Side-chain changes in a minibinder against glutathione S-transferase

The starting design is a 68-residue helical minibinder that rests against a glutathione S-transferase from the Telluria group, mainly through its first and third helices. Every structure and outcome described here comes from computation, not from measurement.

Target sequence: MYTLVTLRSVPDFAVGYVRDLRVRWAMEEAGQPYSVKTIGPDEQISSTYRQQQPFGQVPLLLDGEQSIFESGAILRHLGDKLGLMPSGERERQLAEMWLYAALNSVEPYFGAFAELDVFHAGEAWVEARRPGLEAMAKRRLGDLEGWLSGCEYLAGTFSVADIMMSTVLRLLESSGLMEQFPAVSAYQARCMARPAYARAMAAQVALYSAEKAAA

Starting design: MRAFEDFDRRVRKLLEILQRHPFKNWKEVKDFVRRYLRNHGDDDDDDDDDIELIIEAIRDELKQIIFF

Predicted starting complex, target first:
Amino acid sequence: MYTLVTLRSVPDFAVGYVRDLRVRWAMEEAGQPYSVKTIGPDEQISSTYRQQQPFGQVPLLLDGEQSIFESGAILRHLGDKLGLMPSGERERQLAEMWLYAALNSVEPYFGAFAELDVFHAGEAWVEARRPGLEAMAKRRLGDLEGWLSGCEYLAGTFSVADIMMSTVLRLLESSGLMEQFPAVSAYQARCMARPAYARAMAAQVALYSAEKAAA
Amino acid sequence: MRAFEDFDRRVRKLLEILQRHPFKNWKEVKDFVRRYLRNHGDDDDDDDDDIELIIEAIRDELKQIIFF
Repeated sequence: MYTLVTLRSVPDFAVGYVRDLRVRWAMEEAGQPYSVKTIGPDEQISSTYRQQQPFGQVPLLLDGEQSIFESGAILRHLGDKLGLMPSGERERQLAEMWLYAALNSVEPYFGAFAELDVFHAGEAWVEARRPGLEAMAKRRLGDLEGWLSGCEYLAGTFSVADIMMSTVLRLLESSGLMEQFPAVSAYQARCMARPAYARAMAAQVALYSAEKAAA
Repeated sequence: MRAFEDFDRRVRKLLEILQRHPFKNWKEVKDFVRRYLRNHGDDDDDDDDDIELIIEAIRDELKQIIFF
């Protein structure tokens, strides 16, 4: 039995962006039933929770007595357990490399650019910094464009690496930057068109709708 | 100044209160937090400095939802 631990509630502008979406999407791709446990701020700082998730963050996956933190590690684990990793050794290696690259080489640049307008709008330094952060985000989009021009998914077939990368790309969805990169745009559209993504998103949205109604 | 535990308690309290309100953006969150803390705190300059530190802590927690 899998249990996904996630946040009980978030502000409206964060709905659809909670990182448990990555885990929900993997479960939906595999048709895997799972339970959801929600936690609030007091639970996040508790010693009991932090023995399982040292940073007090979500998601956390419970797989029997085992707990796994970090959405990348959770996806890697589910990829093997649920058949969302390629079967070939080289393709599995590629999927693993792109999983780490999405988190380490891509997401920080997209995040740094995206947060300017989400959390820093109107601050005096923003317009001075924006061109540099935009350039770095575009550099990574160009790197992705080169790779995706030759393949349908990062490791050939759809895998947990694409769940990670496509959710990372969502950080740029309101920016217009991806329009300049046709292979990336087509890739993102392919990933977002998968029915399992729609089911995963609906589940996260429904959780937060139910929590507000119960408050 | 209050102890560090009081700071963390106030941040956690605000994060729970923010759960119940349909804030559209960060500006609305900041405006609410400032009003809430001024209505529930002392009127000295240290409380204003504490308010901005609490806002930064809330920003950091909310960034984790989206960016971490």

In the first helix, Arg12 forms a salt bridge with target Asp42, while Leu15 and Glu16 lie against target Pro41. Trp26, in the second helix, meets target Phe119. The third helix sets Leu62, Ile65, Ile66 and Phe67 on a largely nonpolar target surface, and its Arg59 and Lys63 pair with target Glu123 and Glu115, respectively. This design is the initial parent sequence, on which mutants are built until one surpasses it.

The mutant E16Q, L62Y, K63N leaves predicted affinity about level. Gln16 replaces a like-charge encounter with target Asp42 by a hydrogen bond, and Tyr62 extends to target Phe13. Asn63, however, makes only a hydrogen bond to target Glu115 where lysine made a salt bridge. The binder shifts and Arg59 loses its salt bridge too, so gains and losses may cancel.

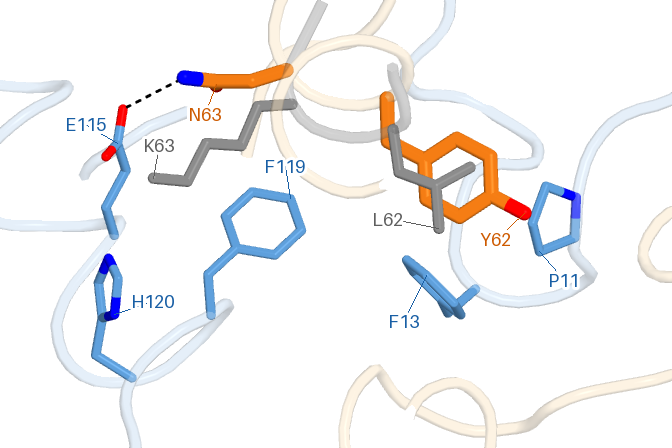
K63N and L62Y near target Pro11, Phe13, Glu115, Phe119 and His120, with old side chains gray, new ones orange and target residues blue. Here and below, any dashes link polar atoms that lie close in one sampled model; the text counts only contacts that most of the models share.

W26H is predicted to diminish binding. Tryptophan both covers target Phe119 and hydrogen-bonds to its backbone. Histidine keeps the contact without the bond, and its smaller, more polar ring probably suits this hydrophobic spot less well.

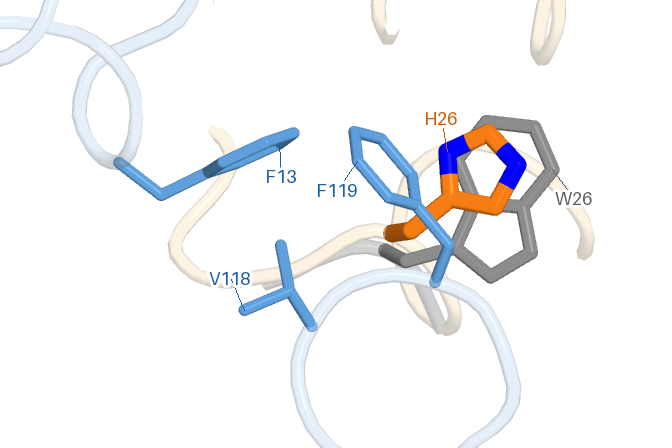
W26H beside target Phe13, Val118 and Phe119.

With F23R, L62R and Q64D, computed binding goes down sharply. The binder can no longer be placed reliably, so its new contacts are unknown. One plausible cause is the charge introduced where Leu62 lay against target Pro11 and Phe119, but the other changes may contribute.

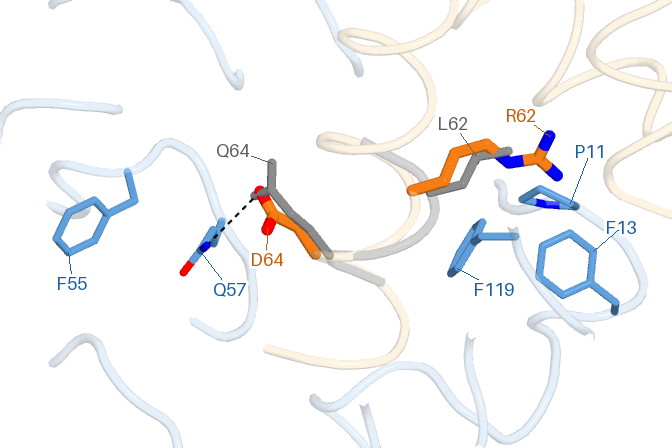
L62R and Q64D with target Pro11, Phe13, Phe55, Gln57 and Phe119.

Q19S comes out about even in the prediction. Serine still touches and hydrogen-bonds to target Ser9, though the bond to target Lys212 disappears. Glu16 gains a salt bridge with target Arg8, which may compensate.

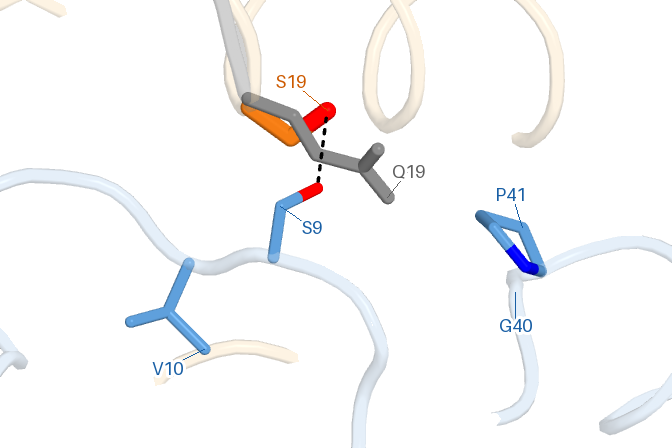
Q19S near target Ser9, Val10, Gly40 and Pro41.

The combination K24P, R59T, Q64E is expected to be a weaker binder. Thr59 still meets target Phe119 but lacks arginine's reach to target His120 and Glu123, and Glu64 loses the hydrogen bond to target Gln57. Position 24 stays peripheral. Lys30 takes over the pairing with target Glu123, apparently without making up the difference.

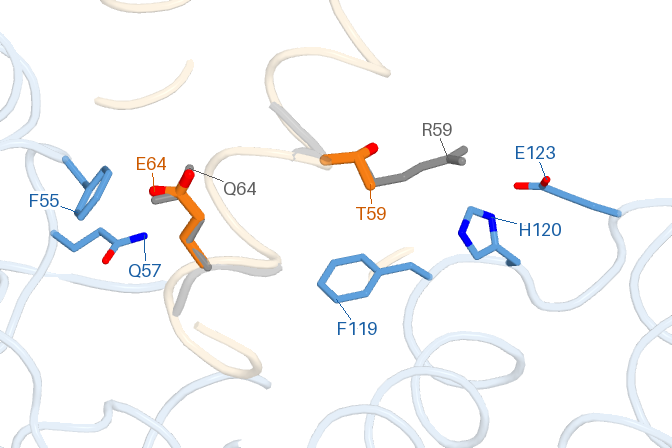
R59T and Q64E with target Phe55, Gln57, Phe119, His120 and Glu123.

For E16Q, K24E and V29D, predicted affinity decreases. Gln16 stays on target Pro41, while Glu24 has no lasting contact. Asp29 largely gives up valine's contact with target Phe13, and Phe67 loses its backbone bond to target Arg19. A carboxylate beside an aromatic ring may be unfavorable, though its effect is not isolated.

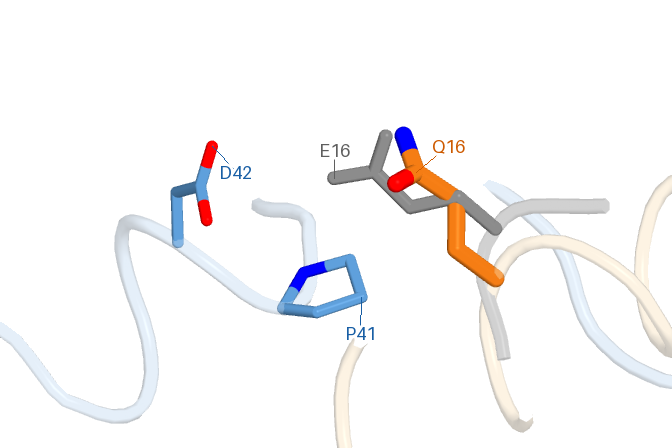
E16Q beside target Pro41 and Asp42.

K24N has no appreciable effect on computed binding. Both side chains only graze target Phe13, and a new backbone bond from neighboring Phe23 to that residue brings no evident benefit.

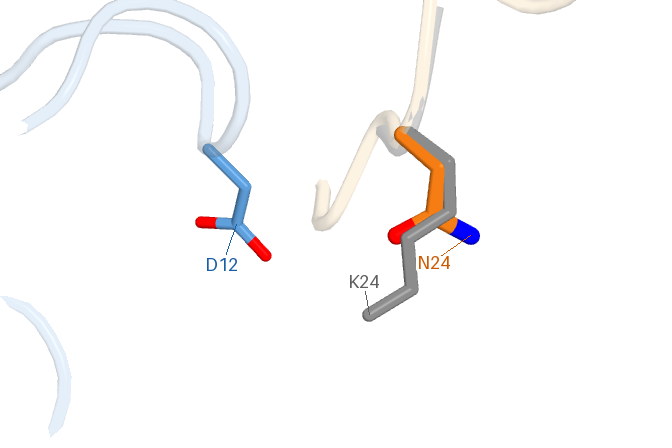
K24N near target Asp12.

W26F is expected to bind about as well as the parent sequence. Phenylalanine stays against target Phe119, and a backbone bond to target Val118 replaces tryptophan's hydrogen bond. Taken with the histidine result, this suggests that a sizable hydrophobic ring matters more than the original bond.

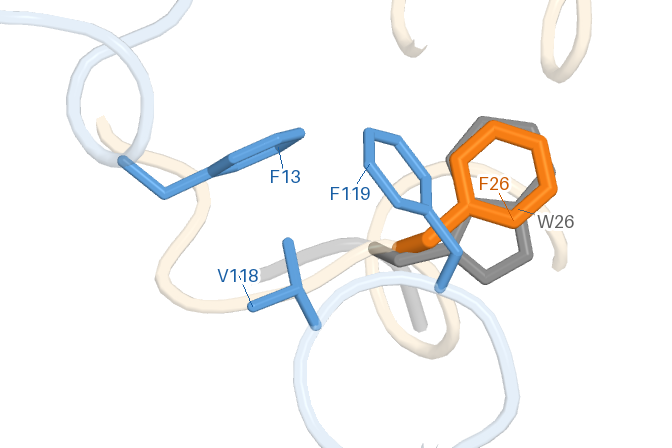
W26F beside target Phe13, Val118 and Phe119.

P22H is predicted to boost binding greatly. Proline only brushed target Asp12, whereas histidine hydrogen-bonds to it and lies against both it and target Lys212. The neighbors engage as well: His21 makes a backbone bond to target Lys212, and Phe23 pairs its backbone with those of target Asp12 and Phe13. Replacing rigid proline with a hydrogen-bond donor seems to let the whole loop settle onto the target. This mutant becomes the parent sequence.

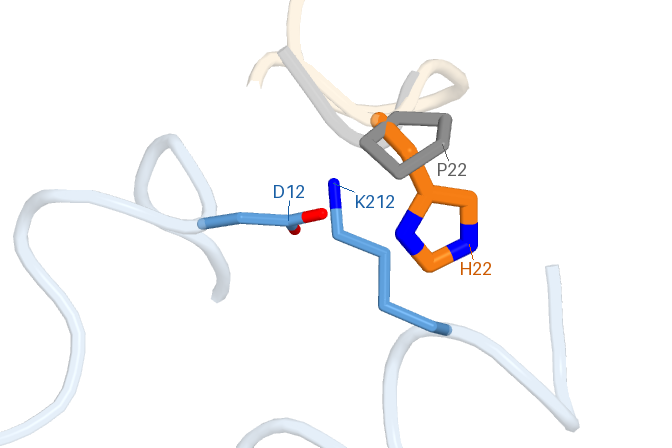
P22H with target Asp12 and Lys212.

The mutant E16D, H21N, R59Q comes out behind in the prediction. The shorter Asp16 hardly reaches target Pro41, while Asn21 preserves the backbone bond to target Lys212. Gln59 holds on to target Phe119 but loses arginine's hydrogen bond to target His120 and salt bridge with target Glu123. Lost reach at position 16 or 59 could explain the decline.

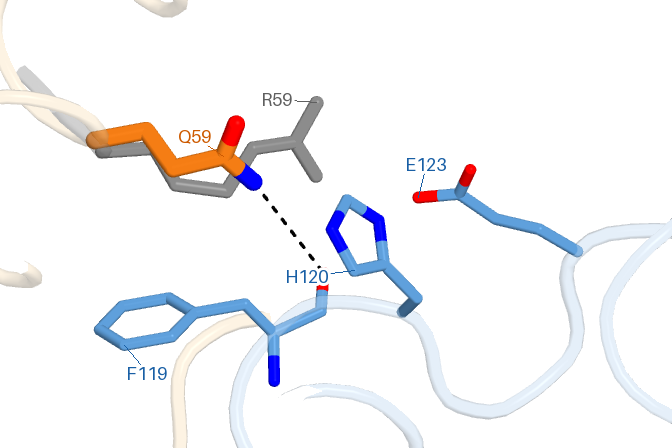
R59Q with target Phe119, His120 and Glu123.

When Q19S, H21K and F23L are combined, computed binding goes down. Ser19 keeps bonds to target Ser9 and Lys212, but Lys21 lets go of target Lys212, perhaps through charge repulsion. Leu23 loses the backbone bonds to target Asp12 and Phe13, and the binder shifts. Since Q19S alone was neutral earlier, the loop changes are the likelier cause.

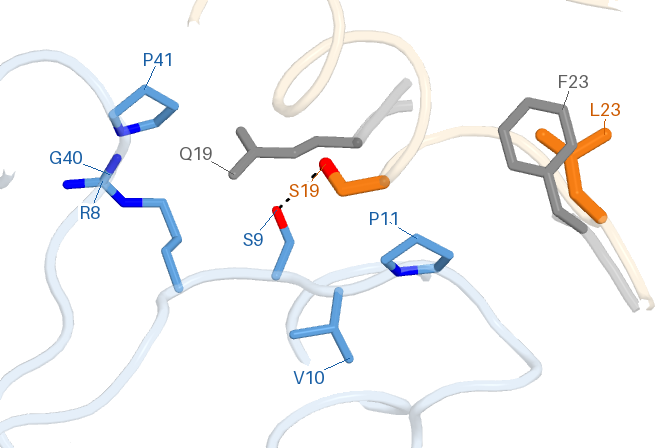
Q19S and F23L near target Arg8, Ser9, Val10, Pro11, Gly40 and Pro41.

R12K, R59E and F67A together are expected to give a far weaker binder. Phe67 filled a site formed by target Gly111, Ala114, Glu115, Phe119 and Leu171, which alanine vacates. Glu59 forfeits the salt bridge and puts negative charge near target Glu115, while Lys12 keeps its contact with target Ile45 but sits near the like-charged target Arg50. The binder moves and its Phe23 backbone bonds break. Any of these changes could contribute.

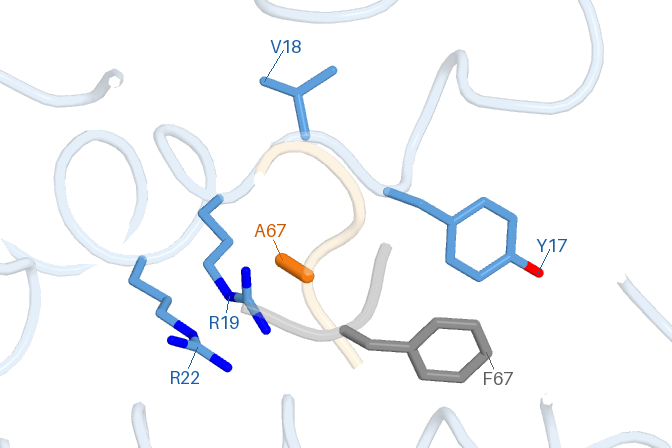
F67A, with the old binder laid onto the new pose, near target Tyr17, Val18, Arg19 and Arg22.

With Q19S, E61Y and F68R, predicted affinity increases. Glu61 had no stable partner, but tyrosine rests on target Gln44 and hydrogen-bonds to it. Arg68 retains the backbone bond to target Arg19 and adds a salt bridge with target Glu115. Ser19 keeps only its backbone bond to target Lys212. The new contacts at 61 and 68 plausibly account for the gain, though neither is tested alone. All three changes join P22H in the parent sequence.

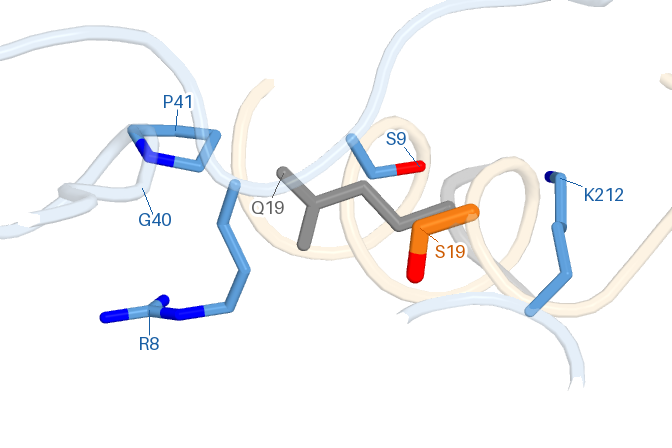
Q19S near target Arg8, Ser9, Gly40, Pro41 and Lys212.

The set L18Q, V29A, R59N is predicted to diminish binding severely. Gln18 gains contact with target Pro11, and position 29 remains marginal. Asn59 still touches target Phe119 but loses arginine's hydrogen bonds and salt bridge. Arg12, Leu15 and His21 also lose target contacts, so the smaller or more polar residues at 18 and 29 may disturb the binder's own fold.

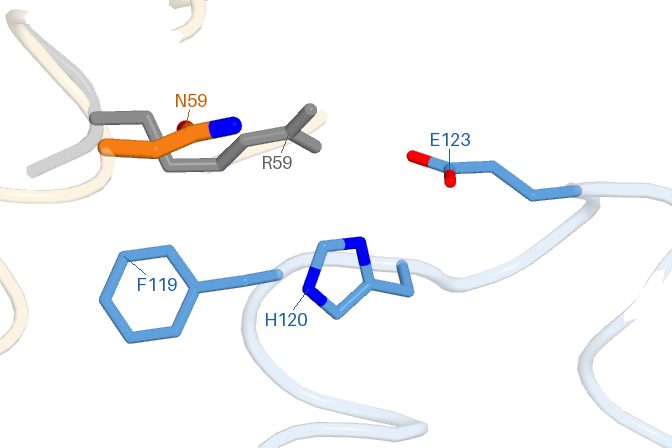
R59N with target Phe119, His120 and Glu123.

L15I, R20S and Q64E leave computed binding essentially unchanged. Isoleucine covers target Pro41 as leucine did, and positions 20 and 64 only skim the target in this parent sequence, so there is little to lose.

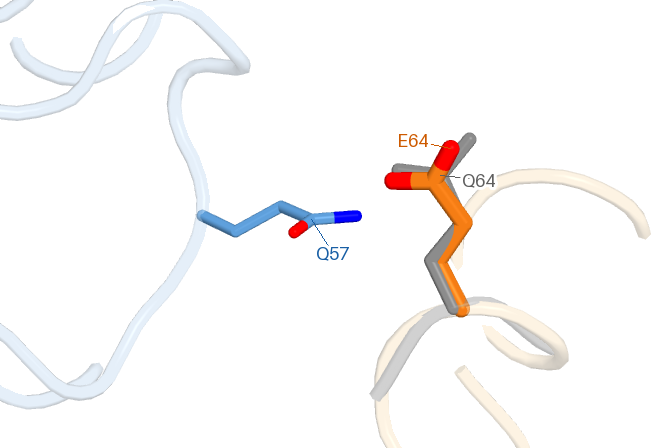
Q64E beside target Gln57.

The mutant R20S, N25S, D50E is level with the parent sequence in the prediction. Before and after the changes, positions 20 and 25 lie at the fringe of the interface and position 50 makes no persistent contact.

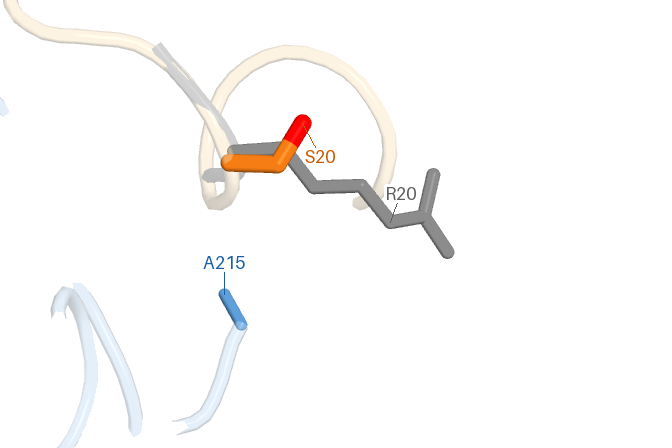
R20S near target Ala215.

The best design overall carries Q19S, P22H, E61Y and F68R. It is expected to be a much stronger binder than the starting design, and its interface is modelled with confidence.

Final design: MRAFEDFDRRVRKLLEILSRHHFKNWKEVKDFVRRYLRNHGDDDDDDDDDIELIIEAIRDYLKQIIFR

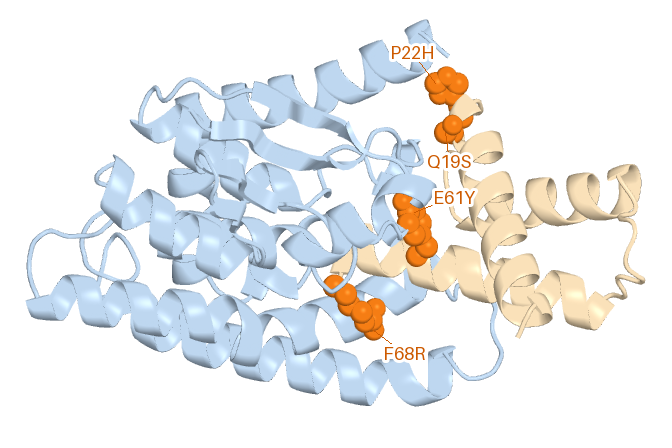
The final complex, with the target pale blue, the binder pale orange and side chains that differ from the start as orange spheres.

For this target, the predictions favor a hydrophobic center. Binder Leu62, Ile66 and Phe67 gather around target Phe119, Ile65 meets target Leu7, Val10 and Val18, and position 26 takes tryptophan or phenylalanine. Around this center they favor long, positive side chains at binder positions 59, 63 and 68, facing target Glu123 and Glu115. Every mutant that replaces Arg59 falls behind, although each also carries other changes. The clearest single gain is histidine at binder position 22, which ties the loop to target Asp12 and Lys212. Tyr61 adds a contact with target Gln44, while Arg12 and a branched nonpolar residue at 15 hold the first helix near target Pro41.

Binder positions 20, 25 and 50 tolerate the changes tried. The predictions argue against proline at 22 and histidine at 26. Less directly, they argue against shrinking Phe67, shortening Arg59 or reversing its charge, placing charge at 29 or 62, and disturbing the backbone bonds of the loop from 21 to 23.